The starting design is a 112-residue nanobody against dynactin subunit 5 from Fistulifera solaris.

Target: MTENDETNDETNDYIVTTTSHCYISRRATLANAAQMELKGRSVIQEGVQLHATRIGRFTHIQSHTTIQAPTAGETLIPVTIGSHTWMGGHVQSHAAAIGSCCHIGDHVRLGERVILKDAVIIAPHVHIPADTVIPPFTYVSANGNWKELPPAILVELQEQCQNYYYHEFRAHKESI

Starting nanobody: EVQLVESGGGLVQAGGSLRLSCVASGITLGNFESAWYRQPPGNERDWVATIFGKFTFYADSVKGRFTVSRDNAKNTLYLQMNSLEPEDTATYYCWDARHSIWGQGTLVTVSS

This is the structural model for those sequences.
Amino acid sequence: MTENDETNDETNDYIVTTTSHCYISRRATLANAAQMELKGRSVIQEGVQLHATRIGRFTHIQSHTTIQAPTAGETLIPVTIGSHTWMGGHVQSHAAAIGSCCHIGDHVRLGERVILKDAVIIAPHVHIPADTVIPPFTYVSANGNWKELPPAILVELQEQCQNYYYHEFRAHKESI
Amino acid sequence: EVQLVESGGGLVQAGGSLRLSCVASGITLGNFESAWYRQPPGNERDWVATIFGKFTFYADSVKGRFTVSRDNAKNTLYLQMNSLEPEDTATYYCWDARHSIWGQGTLVTVSS
């Protein structure tokens, strides 16, 4: 960076991590940095609020989503989110853990100590009550029905997050 | 600008069929999650159908009567509605997960 930081900040919407190649919006809030970890190639959009969160690779969190560890007495335990997971916009999560290859729709609310296992798809506007454990390969519809997902869905979930990073987000960012 | 535009709604007699379209512009739908929702008069939006890659899922009330599909060459999501019932009367909305965006809706009225 050879220019004054004051002039560059208005035109640069994202911090790019040098080793892990994550894109973090300058309008996102990452609290308790000592307990934060992003393993790589993940995109954190504007208005996202992360508190003590560890995130795998190719995991993307859309605008205005809040992720906070569940309230468990005075001890804060970091939230883990796996790899290849899509978190929609305006999600409010108090989950203890979210697996890999999950796809969480917009405006989903995850209650205290919720655990989402791997390959869980949640429709928009769903509320998952506190202490719920959703088993792997589960689709949760807006009407509250749980349906089993075929194992082949795993490749689709992984590819969507990889394609988003390389072919949608980065491609759009570089063309501007 | 990103937008979704629904069309194909209208008035139809019970037992009839309609095909709704949702054209995306400013984005590519691709294989990402897309869905149809409906809002009956005076009620909350209800989920109707989801397409995720090549996989489709349906609300119990429409299974076997409705079919969701996507034509990536036309960047368009479809909802084929057969054996329509008065209870299917609603404004139908499409939704795109990647951009967290809703269409403006198209009204379907099913008369007895």

Numbering runs sequentially along each chain, without an antibody scheme. All structures and binding effects here come from prediction, not measurement.

The nanobody's CDR1 rests F32 against the target's W86, H103 and Q160. CDR2 lies along a target helix around E156, while CDR3 reaches D106, P124 and E168. From the framework, W47 meets the target's Y139 and D60 pairs with its K147.

Each variant is compared with the parent sequence, the best design so far. Swapped residues are always the binder's, and the partners they touch are the target's.

## Variant 1: CDR2

The swaps are F52→G, G53→S and F57→H. F52 contacts H103, I121 and the helix, G53 grazes E156 and Q160, and F57 leans on L149. Predicted direction for binding: sharply downward. No reliable pose emerges. Losing both phenylalanines probably strips away too much nonpolar surface, though no swap is isolated.

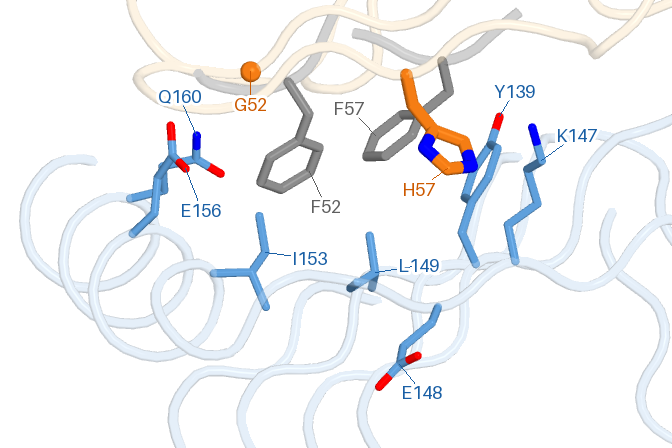
F52→G and F57→H near L149, I153 and E156, with old side chains gray, new ones orange and target residues blue. Dashes in these pictures mark polar contacts in a single prediction; some don't hold up in repeat predictions, and the text doesn't count them.

## Variant 2: position 54

K54→S replaces a lysine with no steady partner. Predicted binding stays about where it was. The serine only brushes E156, apparently adding little, and is not kept.

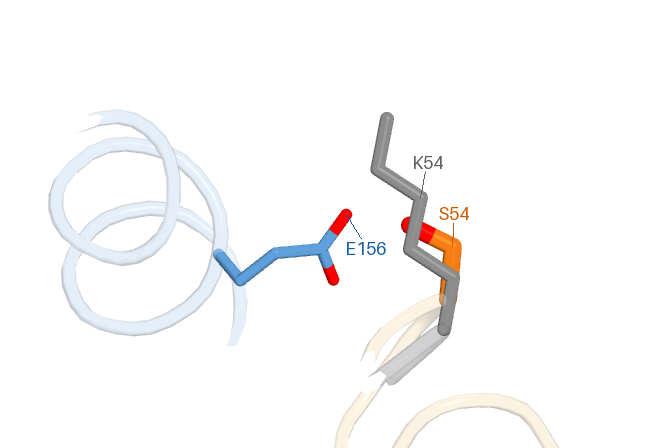
K54→S beside the target's E156.

## Variant 3: all three CDRs

E33→L, F52→L and A97→G come together. E33 skims H103, I121 and P124, F52 spans strands and helix, and A97 grazes H103 and D106. The trio appears to improve modelled binding and carries forward.

L33 settles against H103 and I121, and its backbone hydrogen-bonds to Q160 as N31's stops doing so. L52 keeps to I153, E156 and L157, while G97 brushes W86. The leucines plausibly share the surface that F52 covered.

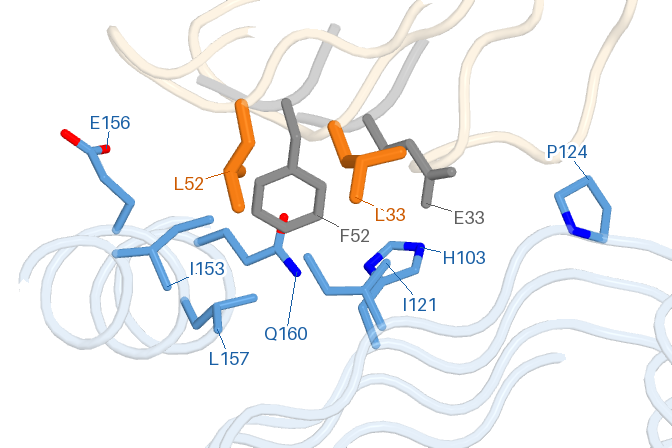
F52→L and E33→L among H103, I121, I153 and L157.

## Variant 4: positions 53 and 58

G53→K and Y58→E alter residues in faint contact with E156 and K147, respectively. With both present, the binder's hold is predicted to tighten, and both stay. K53 lies against E156 and forms a salt bridge with it, while E58 remains peripheral. A positive charge should suit this acidic helix face, although the pair shares the credit.

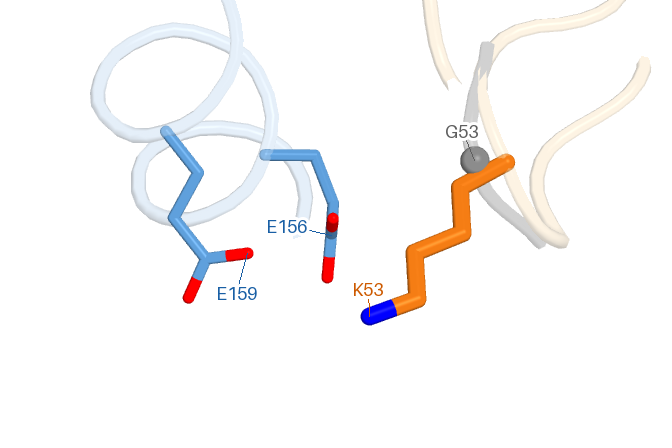
G53→K near E156 and E159.

## Variant 5: position 54

K54→S is tried on the current parent sequence, where K54 still lacks a steady partner. By the model's reckoning, this is a stronger binder, and it becomes the parent sequence. S54 hydrogen-bonds to E156 through both backbone and side chain, and K53 trades its salt bridge for a backbone bond there. The intervening swaps may have positioned the loop to use a serine that earlier did little.

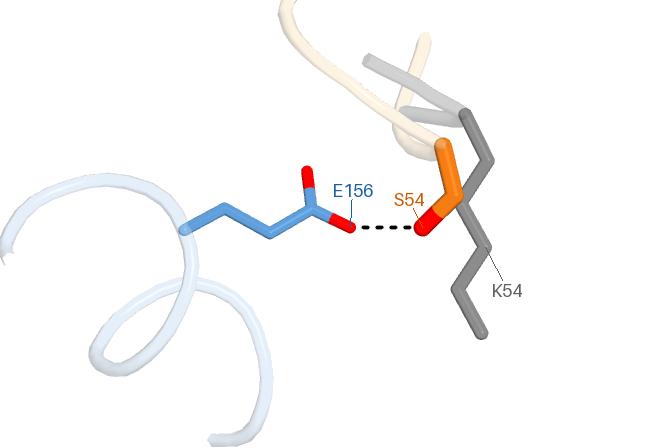
K54→S with the target's E156.

## Variant 6: positions 33 and 54

L33→Q and S54→Y change the leucine against H103 and I121 and the serine bonded to E156. Predicted binding is about level, so neither is kept. Both backbone bonds survive, but Q33 loses the leucine's packing and Y54 merely rests its side chain against E156. The pose shifts, bringing W47 to A123 and P124 and F55 to I121, which may compensate.

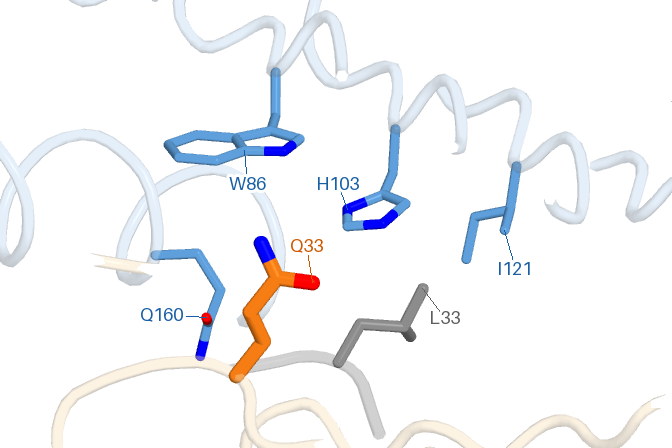
L33→Q near H103, I121 and Q160.

## Variant 7: position 33

L33→V shortens the side chain touching H103 and I121. Predicted binding falls steeply. Valine keeps H103 and the backbone bond to Q160 but misses I121, and L52 loses touch with E156. Reach probably matters in this pose, since the glutamine variant gave up that packing harmlessly only alongside another swap and a shift.

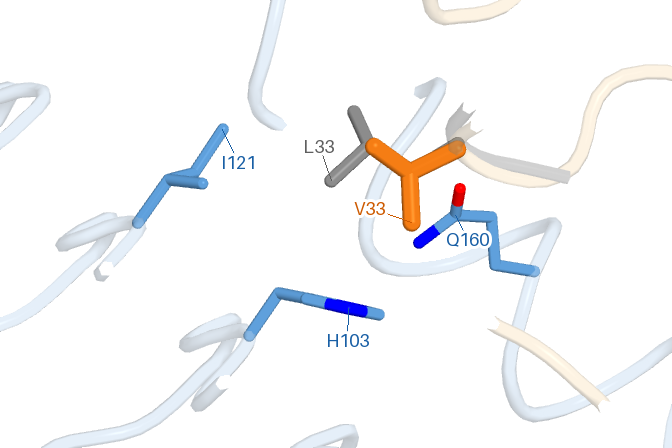
L33→V near H103, I121 and Q160.

## Variant 8: CDR2 and CDR3

The swaps are T50→A, L52→R and S100→T. T50 hydrogen-bonds to Y139, L52 nestles against the helix, and S100 bonds to D106. Together they appear to impair modelled binding severely.

The binder docks differently, with A50 at P150, T100 at I121, and R52 forming salt bridges with E156 and E159. Those charge pairs apparently cannot replace the original fit.

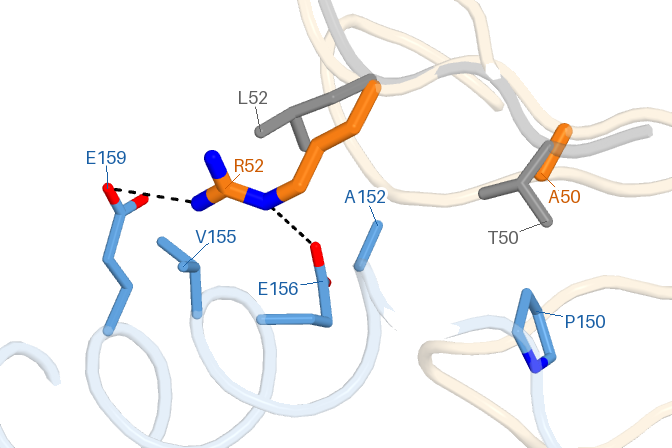
L52→R and T50→A near P150, E156 and E159, with the old binder laid onto the new pose.

## Variant 9: positions 54 and 99

S54→G and H99→F replace the serine bonded to E156 and a histidine grazing D106. With these, the hold is expected to loosen greatly. Neither new residue finds a steady partner, and K53 reverts from a backbone bond to a salt bridge with E156. Losing those hydrogen bonds is a likely cause, though F99 may contribute.

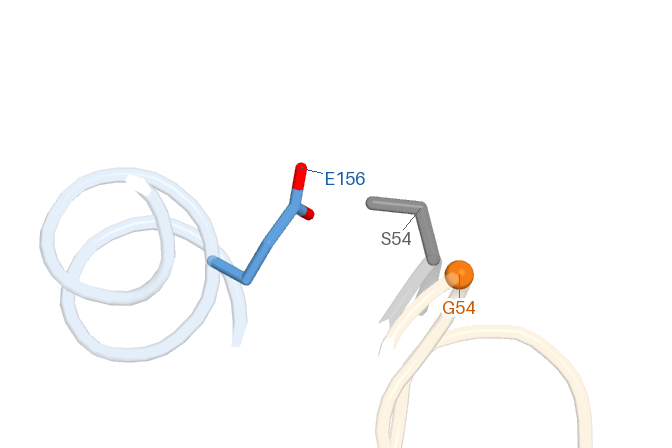
S54→G beside E156.

## Variant 10: positions 55 and 97

F55→R comes with G97→A. F55 covers P150, A152, I153 and E156, while G97 skims W86 and H103. The model rates this a stronger binder, and both swaps carry forward.

R55 lets go of P150 but adds a backbone bond to E156, and A97 stays marginal. F57 gains I121 and Y139, while W47 and T50 lose their hydrogen bonds to Y139. Arginine may suit this spot by combining a long nonpolar stem with a charge favorable near acidic residues.

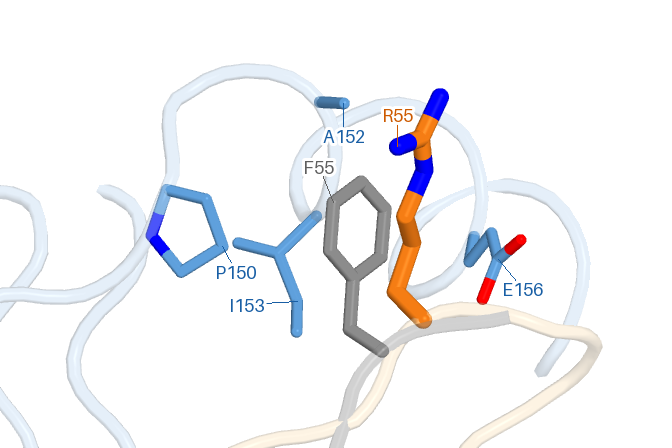
F55→R along P150, A152, I153 and E156.

## Variant 11: positions 32 and 52

F32→H and L52→I alter the ring against W86, H103 and Q160 and the leucine against I153, E156 and L157. Predicted binding heads far downward, with no trustworthy pose. A more polar ring or an earlier-branching side chain could each spoil the fit.

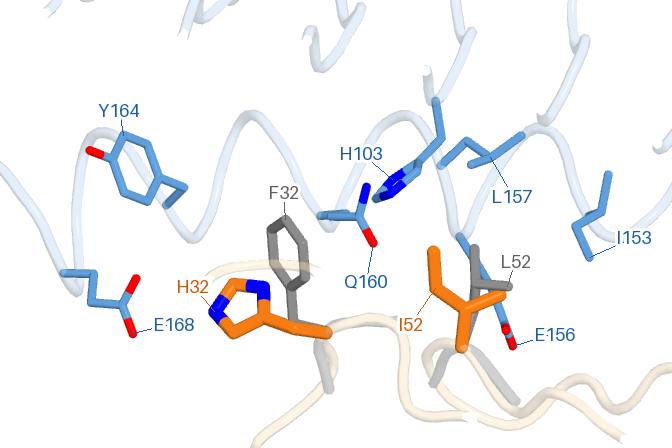
L52→I and F32→H near H103, I153 and L157, laid onto the earlier design's pose.

## Variant 12: positions 32 and 55

F32→Y adds a hydroxyl to the ring beside W86 and H103, and R55→F replaces the arginine along A152, I153 and E156. Predicted binding drops sharply. Y32 leaves W86 and H103 and rests on Q160 and N163. F55 regains P150 but lacks the backbone bond to E156. Since earlier parent sequences carried F55, the displaced tyrosine is the likelier main cause.

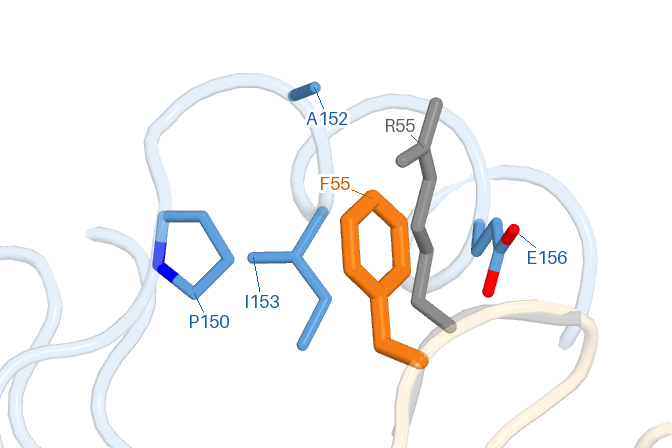
R55→F along P150, A152, I153 and E156.

## Variant 13: all three CDRs

F32→L, L52→M and S100→R change the contacts with W86 and H103, the helix, and D106, respectively. They appear to damage modelled binding badly. No dependable pose remains, so contacts cannot say which swap is responsible.

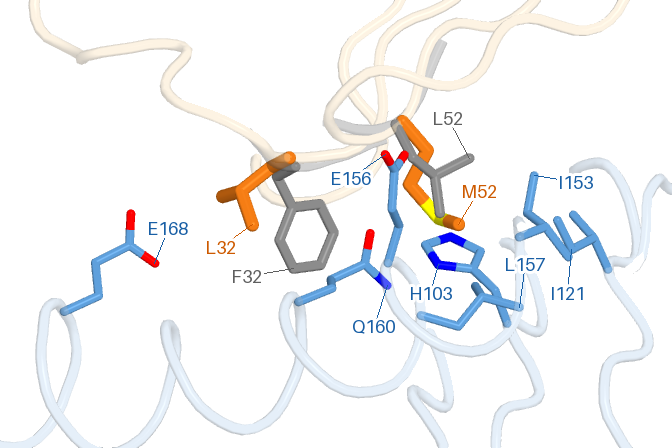
L52→M and F32→L near H103, I153 and L157, laid onto the earlier design's pose.

## Variant 14: charged side chains

The swaps are F32→D, K53→R and W95→R. F32 sits against W86 and H103, K53 touches E156 and now pairs with E159, and W95 covers P124. The hold is predicted to loosen drastically, and the pose is uncertain. Putting charges where aromatic rings were packed is probably costly.

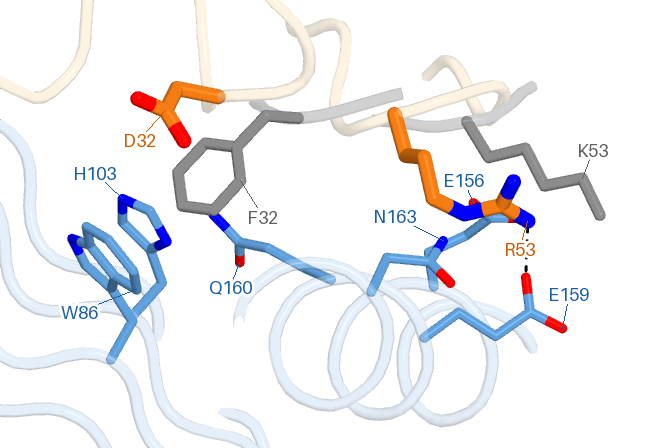
K53→R and F32→D near W86, H103, E156 and E159.

## Variant 15: position 54

S54→Y, alone this time, replaces the serine bonded to E156. By the model's reckoning, it is a much weaker binder. Y54 retains the backbone bond but loses the side-chain one, and R55 slips off A152. A small hydroxyl seems to fit best here. Tyrosine's earlier neutral showing involved another parent sequence, Q33 and a shifted pose.

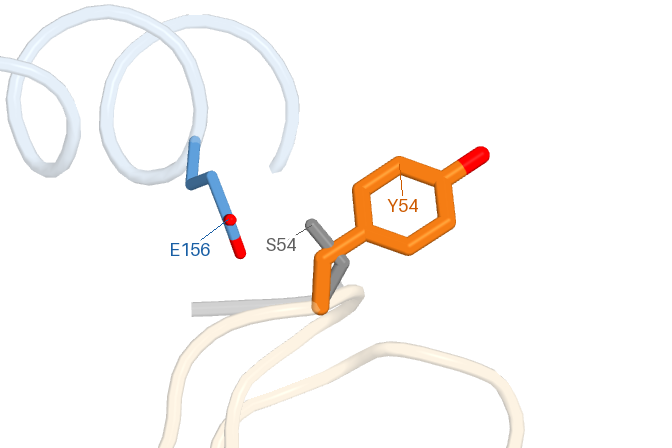
S54→Y beside E156.

## Variant 16: positions 54 and 100

S54→N and S100→I replace serines bonded to E156 and D106. Predicted binding goes far down, leaving no convincing pose. Isoleucine cannot donate a side-chain hydrogen bond and asparagine has a different reach, so either may be responsible.

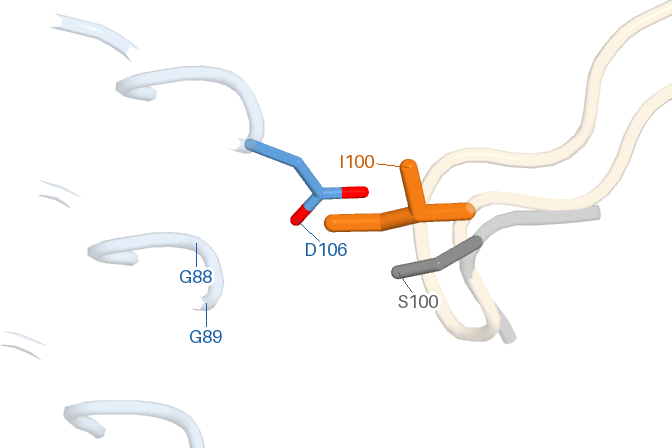
S100→I near G88, G89 and D106, laid onto the earlier design's pose.

## Variant 17: position 58

E58→Q removes the charge from a residue whose backbone now bonds to K147. Predicted binding stays put, and the parent sequence stands. Glutamine keeps that bond, suggesting the charge matters little.

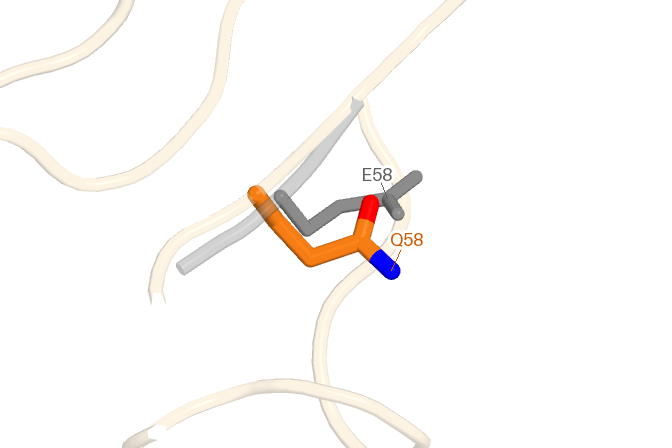
E58→Q, with no target residue close enough to draw.

## Variant 18: positions 52 and 58

L52→I and E58→G change the leucine against I153, E156 and L157 and the residue bonded to K147. The pair appears to impair modelled binding greatly. I52 keeps the leucine's partners and adds Q160, and G58 keeps its bond, yet K53 and S54 lose their hydrogen bonds to E156. Isoleucine's branching or glycine's flexibility may unsettle the loop.

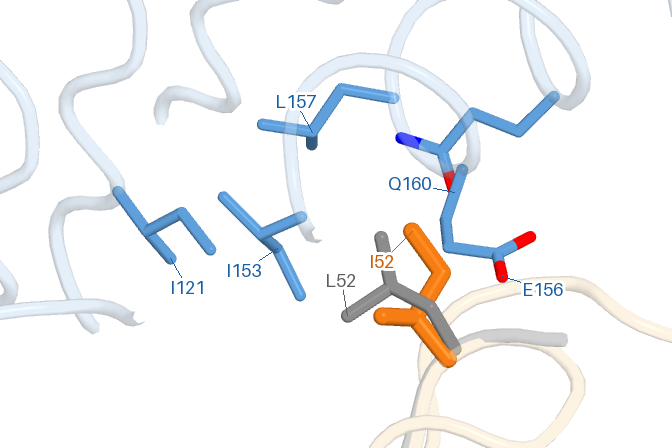
L52→I among I121, I153, E156, L157 and Q160.

## What this target wants

The best design is variant 10, predicted to bind far better than the start, with a confidently modelled interface. It carries E33→L, F52→L, G53→K, K54→S, F55→R and Y58→E.

Final sequence: EVQLVESGGGLVQAGGSLRLSCVASGITLGNFLSAWYRQPPGNERDWVATILKSRTFEADSVKGRFTVSRDNAKNTLYLQMNSLEPEDTATYYCWDARHSIWGQGTLVTVSS

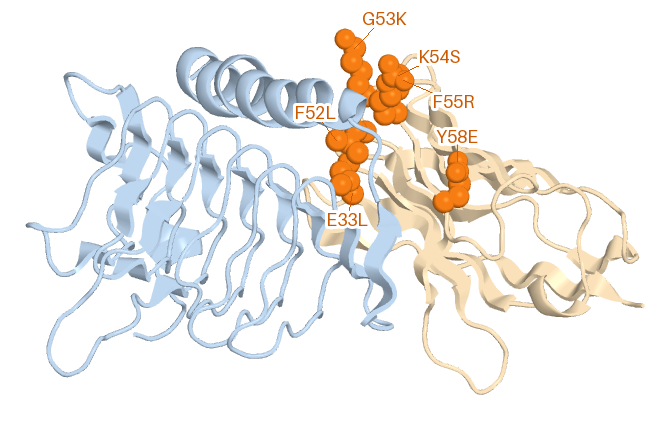
The final complex, with the target pale blue, the binder pale orange and side chains that differ from the start as orange spheres.

The predictions favor a nonpolar core: the binder's F32 against the target's W86 and H103, L33 against H103 and I121, L52 against I153 and L157, and F57 across I121, Y139, L149 and I153. Beside it, they favor a small hydroxyl at 54 between positive residues at 53 and 55, with the backbone of this stretch hydrogen-bonding to the target's E156.

Around the edges, the binder retains W47 on Y139, W95 on P124, S100 bonded to D106, and salt bridges from D60 to K147 and R98 to E168. Position 58 accepts glutamate or glutamine.

The predictions argue against valine at 33 and bulk at 54 in this pose. Replacing F32, L52 or S100 in the later designs also fares badly, though always alongside other swaps. Above all, they disfavor gaining a contact or salt bridge at the cost of the core packing or the hydrogen bonds to E156.